Engineer: The target is an ABC transporter from Bacillaceae, possibly just one domain of it. The site is a patch of helices and neighboring loops, and the binder is an antibody Fv, numbered sequentially along each chain.

Target sequence: MKPLHEVFHNWQEKLDQDEWYFGHFFEEITTSMTSEEAFQYIPVVIQELVKLRNGFLIGEMVDFLHAVYEVANTTEIHPVLIQEKENLEGIIRKFWDEYSQQAFSEFKKSLRWK

Starting design: VH: QVQLVQSGAEVKKPGASVKVSCKASGYTFTDYLIEWVRQAPRQGLEWMGEIDPNFGYTRLNQKFKDRVTMTRDTSTSTVYMELSSLRSEDTAVYYCAREQLPAYFGYWGQGTLVTVSS VL: DIVMTQTPLSLSVTPGQPASISCRSSQSRLDDDFPIVVYWYLHKPGQPPQLLIYENSNRFSGVPDRFSGSGSGTDFTLKISRVEAEDVGVYYCMQFYRQLATFGGGTKVEIK

Predicted structure:
């Protein structure tokens, strides 16, 4: 399984060459996951997400988090989400754009997470 | 252990430029954003902008956008703020500060007085 | 842009008495999921500013428990339960939204 942080390496050039770059990269990670593996992968996604300083990348990673949760097939709120909630809201507030805000709102609604 | 040390006081004439340095130590330089805040005499704090030392990207307060340049040198763990076309209103103490989530400025430099006078 | 308005502009307090500083934002929220949060700083004479409170009510490391923050919506408050001589300085609220930090105008606290 590729390290998740590799998705960001030269991402603008890769996206220019392939408009589906993020989708292809993320799908490669999730295609072989069981529901249990996906739930255990949530902390890995959160660790990378809280480091981001770009609204577009934050939105892409939130959408990926949502896709991982769909594979996990649960509405259980992972403890790491509770631990990192203030930091997640902080980066979305600080680097706010409509995409990242909407992605996070939709993600929270899918889990009924307040 | 976290320390931000700024360059010394400067006296400038209107129309000149000033470049203030902020040397970081005690942490991984590229992991945290650096903020710039100033305070003119008898005025409040005013945020000028920030730099990501890892990539060199900046976000600037629109008020200063045309006159401020922020750069960094990762080999010396130093950020720079340059303010051009100085006016008397730019007389102030200039601070650098380290940002960390959730968006607070926990560690500050000692400040650099810049005096603009004819 | 969000404007932060502090009151009072200055405050003269008898030592040992409480003090209360108000900060009002020009808007109550960024959207339904993102209310305004504020940070409180103290700027003592001859020193750089220091963080007291982050995200409305959390004390920063080393900050005495006589300092407390509260508020939501447009109205935020910093309270000092018993003012001491070392608390003299100018207090600022701040918020940070869309890569723009804005400070309140400041409240000067003096000992009477």
């Amino acid at each position: 399984m590729k390290p998740l942080h590799e998705v960001f390496h030269n991402w603008q050039e890769k996206l220019d060459q392939d408009e589906w770059y993020f989708g292809h990269f993320f799908e490669e990670i999730t295609t072989s996951m069981t529901s249990e593996e996906a739930f255990q992968y949530i902390p890995v996604v959160i660790q990378e997400l809280v480091k981001l300083r770009n609204g577009f990348l934050i939105g892409e990673m939130v959408d990926f988090l949502h896709a991982v949760y769909e594979v996990a097939n649960t509405t259980e709120i992972h403890p790491v989400l509770i631990q990192e909630k203030e930091n997640l809201e902080g980066i979305i507030r600080k680097f706010w754009d409509e995409y990242s805000q909407q992605a996070f709102s939709e993600f929270k609604k899918s889990l009924r997470w307040k | 252990q976290v320390q931000l040390v700024q360059s010394g006081a400067e006296v400038k004439k209107p129309g000149a430029s000033v470049k203030v340095s902020c040397k970081a130590s005690g942490y991984t330089f590229t992991d945290y954003l650096i903020e710039w805040v100033r305070q003119a005499p008898r005025q409040g704090l005013e945020w000028m902008g920030e730099i990501d030392p890892n990539f060199g990207y900046t976000r600037l307060n629109q008020k200063f956008k045309d006159r401020v340049t922020m750069t960094r040198d990762t080999s010396t763990s130093t950020v720079y703020m340059e303010l051009s076309s100085l006016r008397s209103e730019d007389t102030a103490v200039y601070y650098c500060a380290r940002e960390q989530l959730p968006a607070y400025f926990g560690y500050w430099g000692q400040g650099t007085l810049v005096t603009v006078s004819s | 842009d969000i404007v932060m308005t502090q009151t009072p502009l200055s405050l003269s307090v008898t030592p040992g008495q409480p003090a209360s500083i108000s900060c009002r934002s020009s808007q109550s929220r960024l959207d339904d999921d993102f209310p305004i949060v504020v940070y409180w700083y103290l700027h003592k004479p001859g020193q750089p500013p220091q963080l007291l409170i982050y995200e409305n009510s959390n004390r920063f490391s080393g900050v005495p428990d006589r300092f407390s923050g509260s508020g939501s919506g447009t109205d935020f408050t910093l309270k000092i339960s018993r003012v001491e001589a070392e608390d003299v300085g100018v207090y600022y609220c701040m918020q940070f939204y869309r890569q723009l930090a804005t400070f309140g105008g400041g409240t000067k606290v003096e000992i009477k």

How do they meet?

Analyst: Target Lys94 forms salt bridges with VH Glu35, Glu50 and Glu99. VH CDR3 lies against a surface around target Val50 and Ile91, VL CDR1 covers target Ile92 and Phe104, and VL CDR3 follows the target's backbone at Arg93 and Lys94. Every structure and outcome here is a computed prediction, with no laboratory measurement behind it.

Engineer: With the start as the running best, what does VL p.Pro35Ala in CDR1 do?

Analyst: The swap is predicted to be harmless. Proline hydrogen-bonds to target Arg93 through the backbone, and alanine keeps that bond, so the ring appears dispensable. With nothing gained, the running best stays.

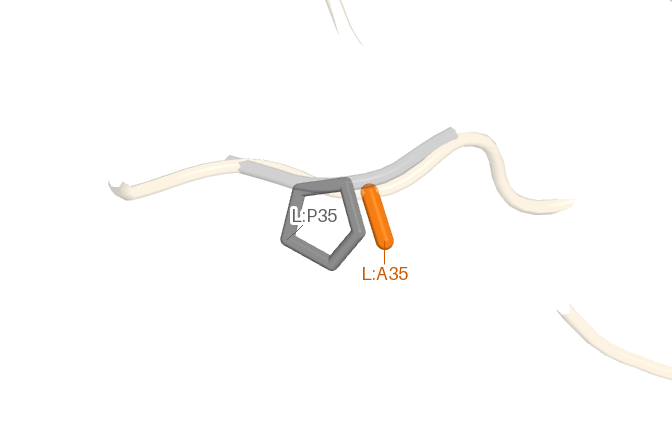
VL p.Pro35Ala, with the old side chain gray and the new one orange; target residues, blue in close-ups, are too distant to be drawn here. Throughout, dashed lines are the polar contacts of just the one model drawn; a bond that most other predictions lack is treated as absent in the text.

Engineer: And its neighbor, VL p.Phe34Gly?

Analyst: The modelled interface deteriorates. Phenylalanine rests against target Glu89, Ile92, Arg93, Gln101 and Phe104, whereas the glycine variant cannot be placed reliably. Removing the side chain probably leaves this partly hydrophobic patch uncovered and loosens the loop. The swap is dropped.

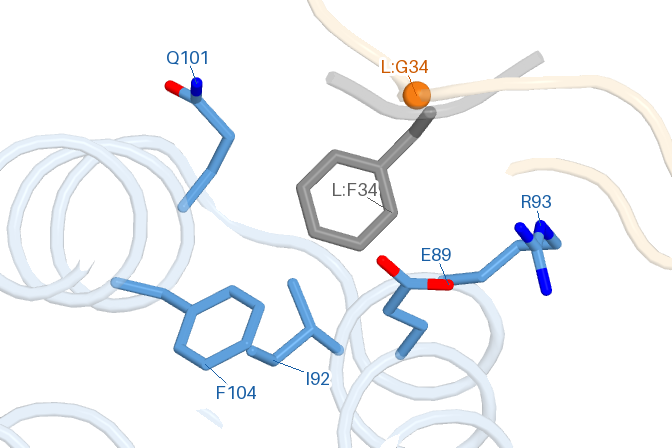
VL p.Phe34Gly laid onto the earlier design's pose, with target Glu89, Ile92, Arg93, Gln101 and Phe104.

Engineer: What about VL p.Phe96Ala/p.Gln99Asn, both in CDR3?

Analyst: That pair is predicted to bind worse. In the running best, VL Phe96 lies against target Lys94, while VL Gln99 shares a backbone hydrogen bond with that lysine and touches target Phe95. Both side chains shrink, which may cost packing, but the variant's position is uncertain and neither swap can be singled out. Neither is kept.

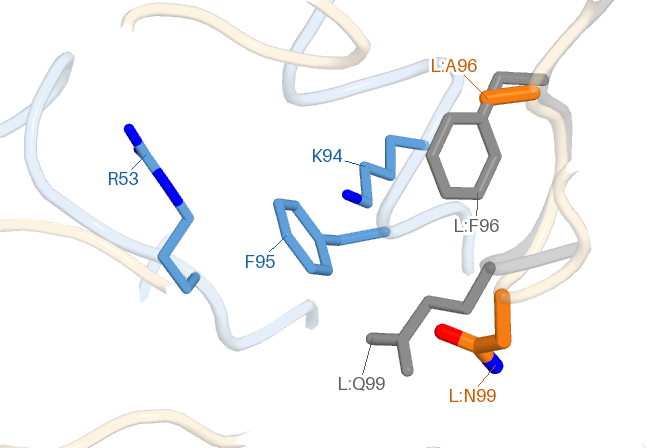
VL p.Phe96Ala/p.Gln99Asn with target Arg53, Lys94 and Phe95.

Engineer: How does VL p.Pro35Asp fare?

Analyst: Predicted affinity is about level. Aspartate only grazes target Arg93, without the former backbone bond. VL Asp31 gains a hydrogen bond to target Trp96, VL Asp33 switches its bond from target Ser105 to Gln101, and VL Glu55 is no longer near the like-charged target Glu86. These shifts may cancel out, and proline stays.

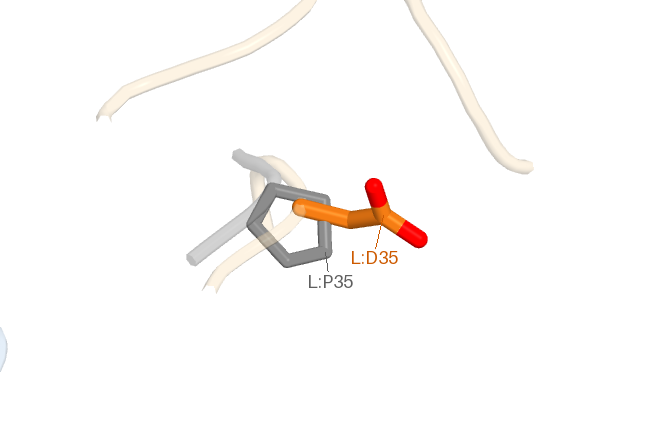
VL p.Pro35Asp, with no target residue near enough to be drawn.

Engineer: What happens with VH p.Glu35Asp in CDR1?

Analyst: It is predicted to be harmful. Glutamate forms a salt bridge with target Lys94, and the aspartate variant has no dependable binding geometry. The charge is the same but the side chain is one carbon shorter, which suggests that reach matters here. Glutamate is retained.

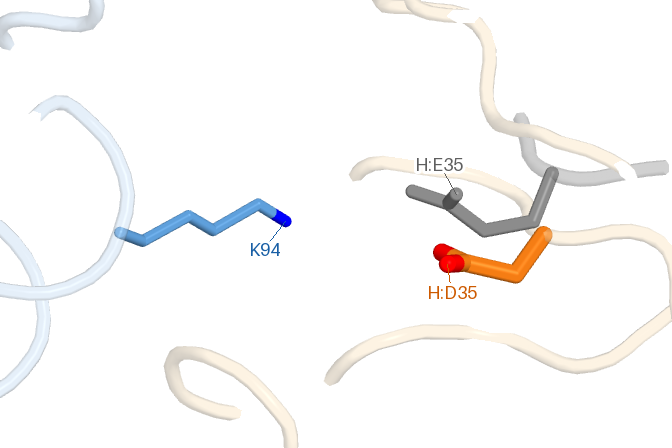
VH p.Glu35Asp with target Lys94.

Engineer: The next step is VL p.Asp33Tyr/p.Phe96Tyr. How does it compare?

Analyst: Predicted affinity is lower. Beforehand, VL Asp33 hydrogen-bonds to target Ser105 and VL Phe96 touches target Lys94; afterwards, the arrangement is too uncertain to read. One swap trades a small acid for a bulky ring and the other adds a hydroxyl. Either could be responsible, and both are dropped.

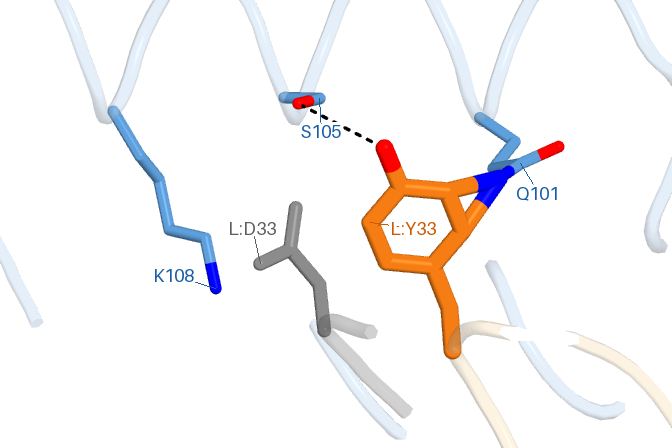
VL p.Asp33Tyr with target Gln101, Ser105 and Lys108.

Engineer: And VH p.Leu101Trp/VL p.Phe96Tyr?

Analyst: This variant is predicted to bind worse. VH Leu101, in CDR3, nestles among target Val50, Arg53, Asn87 and Ile91, but no trustworthy placement emerges after the swaps. Tryptophan may be too large, or the tyrosine shared with the previous step may disturb the packing at target Lys94. The start remains the running best.

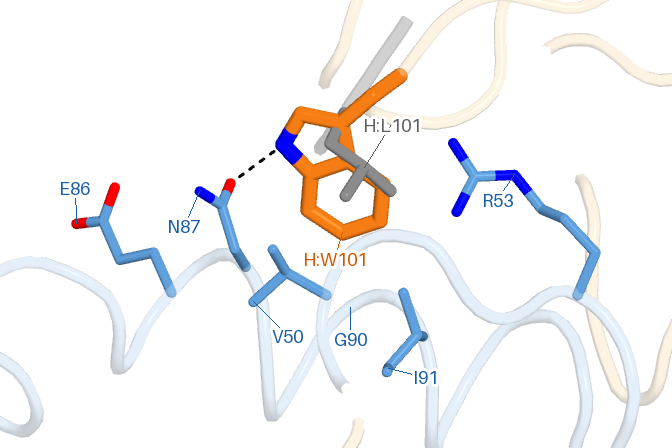
VH p.Leu101Trp with target Val50, Arg53, Glu86, Asn87, Gly90 and Ile91.

Engineer: What does VL p.Phe34Ile give?

Analyst: The modelled interface improves. Isoleucine keeps the contacts with target Ile92, Arg93 and Phe104 while giving up those with the polar Glu89 and Gln101. Read alongside the glycine result, this suggests that the position needs hydrophobic bulk, and that a compact branched chain fits better than a ring. The swap joins the running best.

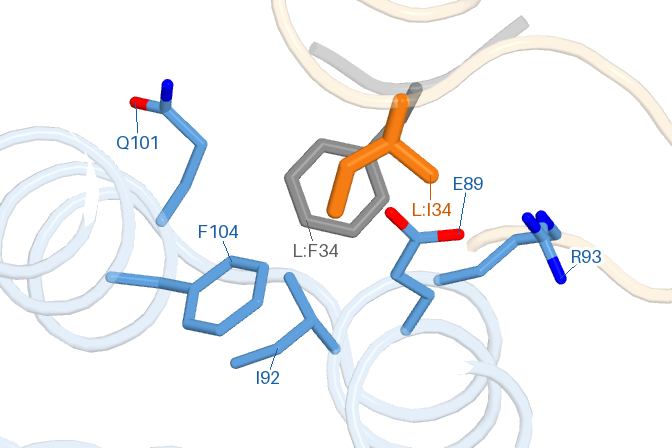
VL p.Phe34Ile with target Glu89, Ile92, Arg93, Gln101 and Phe104.

Engineer: On that background, what about VL p.Arg98Asn in CDR3?

Analyst: It is predicted to be helpful. Asparagine preserves the backbone hydrogen bond with target Arg93 and the contact with Trp96, and adds a backbone bond with Lys94, although VH Leu33 loses touch with target Arg53. The new bond joins main chains, so the side chain presumably acts indirectly, through loop shape or by removing positive charge near a basic stretch. Asparagine is carried forward.

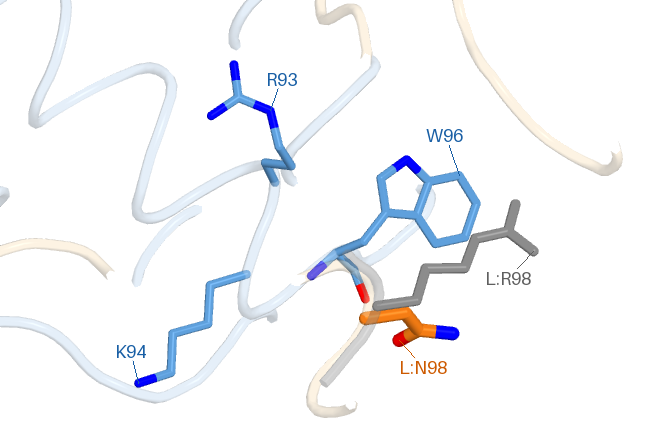
VL p.Arg98Asn with target Arg93, Lys94 and Trp96.

Engineer: And next door, VL p.Tyr97Phe?

Analyst: The design is predicted to bind about as well as before. Either ring lies against target Arg93 and Trp96, so the hydroxyl seems to contribute little. The running best is unchanged.

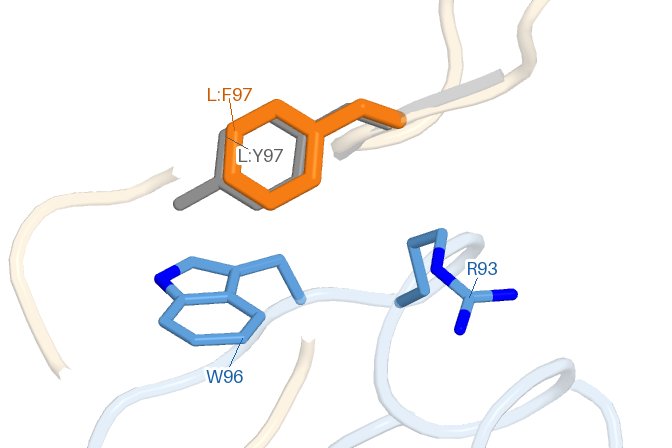
VL p.Tyr97Phe with target Arg93 and Trp96.

Engineer: How does VH p.Glu50Ile/VL p.Asn98Tyr turn out?

Analyst: Predicted affinity is far lower. VH Glu50, in CDR2, forms a salt bridge with target Lys94 that isoleucine cannot make. VL Asn98 pairs with the target's backbone at Arg93 and Lys94, where tyrosine might crowd the loop. The variant lacks a reliable fit, so both explanations are tentative. The pair is discarded.

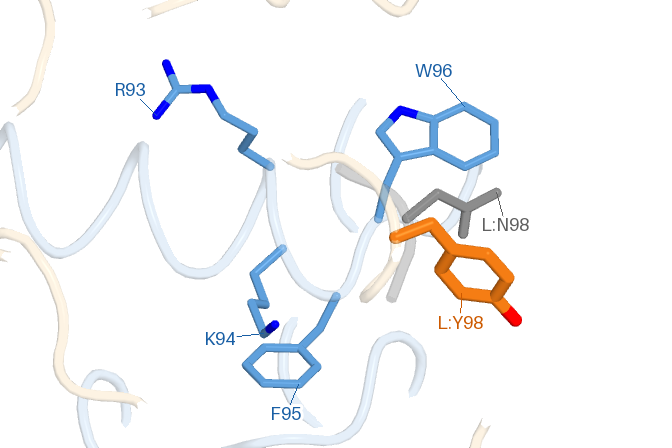
VL p.Asn98Tyr with target Arg93, Lys94, Phe95 and Trp96.

Engineer: What about VH p.Ala103Val/VL p.Tyr97Phe?

Analyst: The modelled interface improves greatly. In VH CDR3, alanine hardly reaches target Lys94, whereas valine sits against both Gly90 and Lys94. VL Phe97 keeps the ring contacts with target Arg93 and Trp96. Since that swap alone makes little difference, valine is the likely source, though the two may cooperate. Glycine leaves room on a helix surface, and valine's methyl groups plausibly fill it. Both swaps enter the running best.

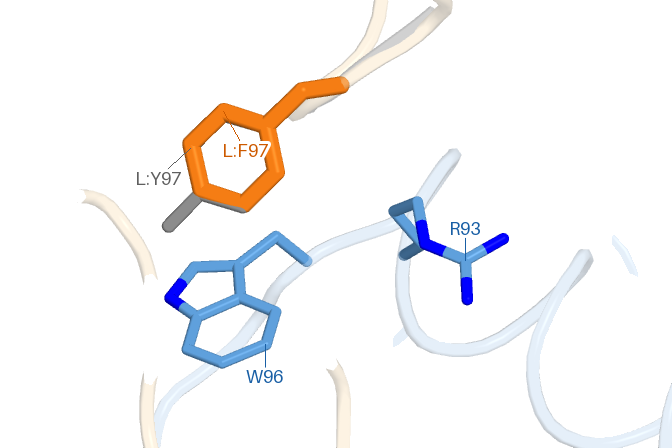
VL p.Tyr97Phe, one swap of this pair, with target Arg93 and Trp96.

Engineer: What follows from VH p.Leu101Thr/VL p.Asn58Leu?

Analyst: The result is predicted to bind far worse. Threonine hydrogen-bonds to target Arg53 in place of leucine's packing against Val50, Asn87 and Ile91. In VL CDR2, Asn58 hydrogen-bonds to target Glu86, which its replacement only brushes. Among other shifts, VL Asp31 loses its bond to target Gln101. Lost hydrophobic cover and lost polar bonds could both contribute, and neither swap is kept.

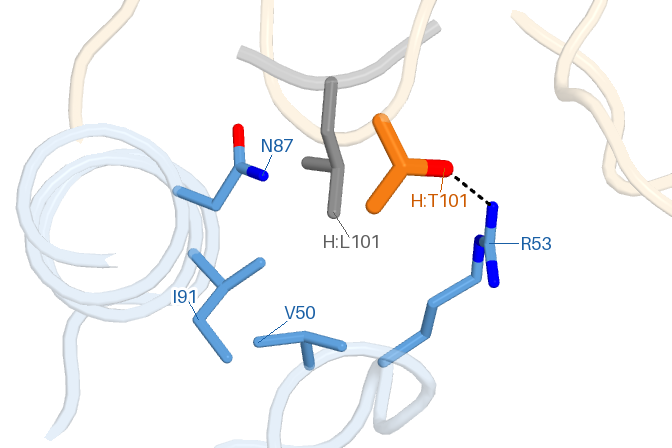
VH p.Leu101Thr with target Val50, Arg53, Asn87 and Ile91.

Engineer: And a larger ring, VL p.Phe97Trp?

Analyst: That is predicted to be harmless, with no clear gain. Tryptophan meets the same target residues, Arg93 and Trp96. VL Ile34 trades contact with target Trp96 for Glu89, and VL Asp31 lets go of target Gln101. The position seems to accept various aromatic rings, and phenylalanine stays.

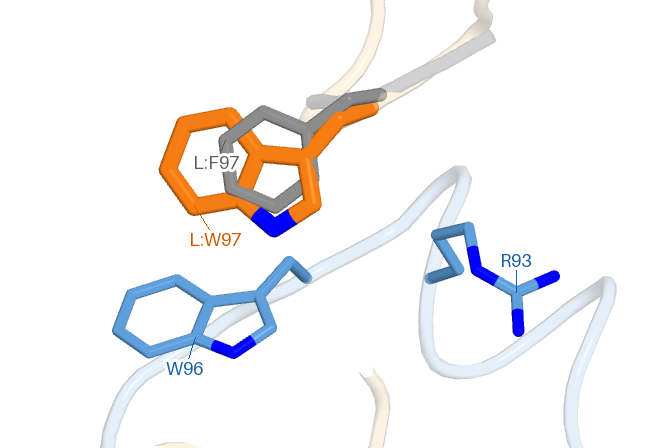
VL p.Phe97Trp with target Arg93 and Trp96.

Engineer: What does VH p.Pro102Leu do in CDR3?

Analyst: The modelled interface deteriorates sharply. Proline touches target Glu86, and leucine reaches Asn87 as well. However, VH Val103 loses target Gly90 and Lys94, VH Tyr104 comes against that lysine, and VL Asp33 no longer rests on target Lys108. Proline's rigidity probably holds the loop so that the valine can seat itself. The running best keeps it.

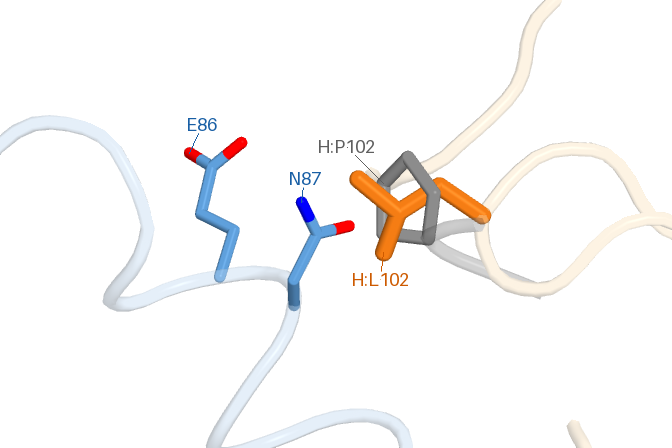
VH p.Pro102Leu with target Glu86 and Asn87.

Engineer: How about VL p.Phe96Ala on its own?

Analyst: It is predicted to be very harmful. The ring lies against target Lys94, which alanine scarcely reaches. VH Glu99 also shifts its salt bridge from target Lys94 to Arg53, and VH Leu101 leaves target Val50 and contacts Lys94. The ring thus appears to organize the pocket around the lysine, and it is retained.

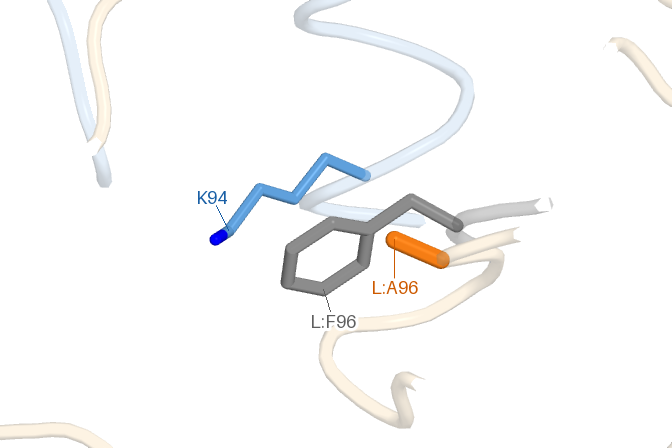
VL p.Phe96Ala with target Lys94.

Engineer: And VL p.Asn98Gly?

Analyst: Predicted affinity is lower. Glycine keeps the backbone bonds with target Arg93 and Lys94 but gives up the contact with Trp96. Farther off, VL Asp33 loses its hold on target Lys108. Backbone pairing alone seems insufficient, perhaps because a side chain adds packing and restrains the loop. Asparagine stays.

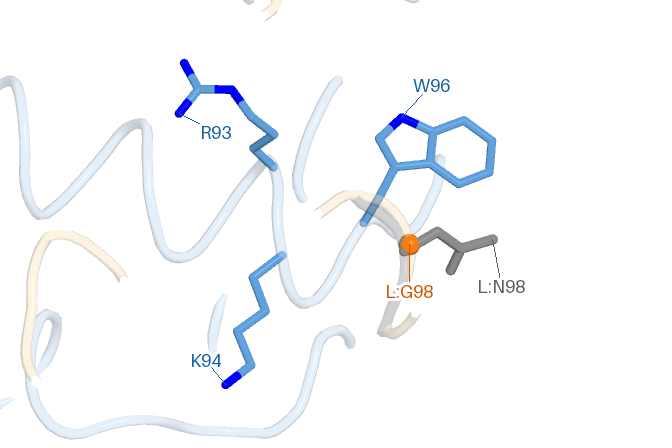
VL p.Asn98Gly with target Arg93, Lys94 and Trp96.

Engineer: Which design comes out best overall?

Analyst: The one carrying VH p.Ala103Val and VL p.Phe34Ile/p.Tyr97Phe/p.Arg98Asn. It is predicted to bind far better than the start, and its interface is modelled with confidence.

Final design: VH: QVQLVQSGAEVKKPGASVKVSCKASGYTFTDYLIEWVRQAPRQGLEWMGEIDPNFGYTRLNQKFKDRVTMTRDTSTSTVYMELSSLRSEDTAVYYCAREQLPVYFGYWGQGTLVTVSS VL: DIVMTQTPLSLSVTPGQPASISCRSSQSRLDDDIPIVVYWYLHKPGQPPQLLIYENSNRFSGVPDRFSGSGSGTDFTLKISRVEAEDVGVYYCMQFFNQLATFGGGTKVEIK

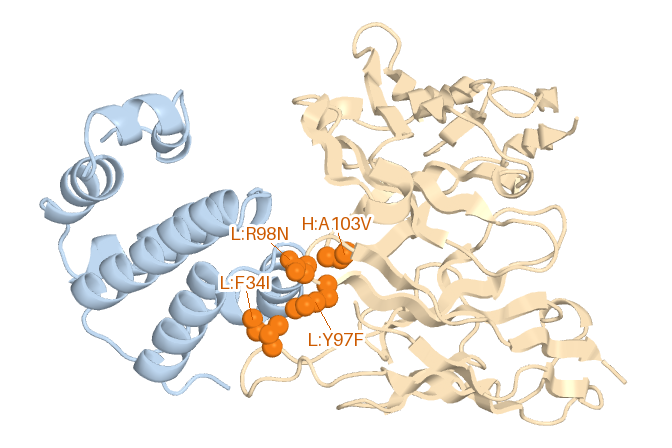
The whole final complex, with the target pale blue, the binder pale orange and the side chains that differ from the start as orange spheres.

Engineer: So what does this target want from a binder?

Analyst: The predictions favor a pocket built around target Lys94. VH Glu35, Glu50 and Glu99 offer long acidic side chains to its charge, while VL Phe96 and VH Val103 supply nonpolar walls. In VH CDR3, they favor a rigid Pro102 beside that valine, and probably a medium-sized hydrophobic residue at 101, though that position only changes in paired swaps.

In VL, they favor a branched hydrophobic side chain at 34 against target Ile92 and Phe104, and asparagine at 98, which combines backbone pairing with a contact to target Trp96. VL position 97 accepts tyrosine, phenylalanine or tryptophan, and VL position 35 tolerates alanine or aspartate.

They argue against glycine at VL 34 or 98, alanine at VL 96, a shorter acid at VH 35 and leucine at VH 102. Removing the acid at VH 50 or the polar side chain at VL 58 also looks risky, as does tyrosine at VL 96, but that evidence comes only from swaps made together.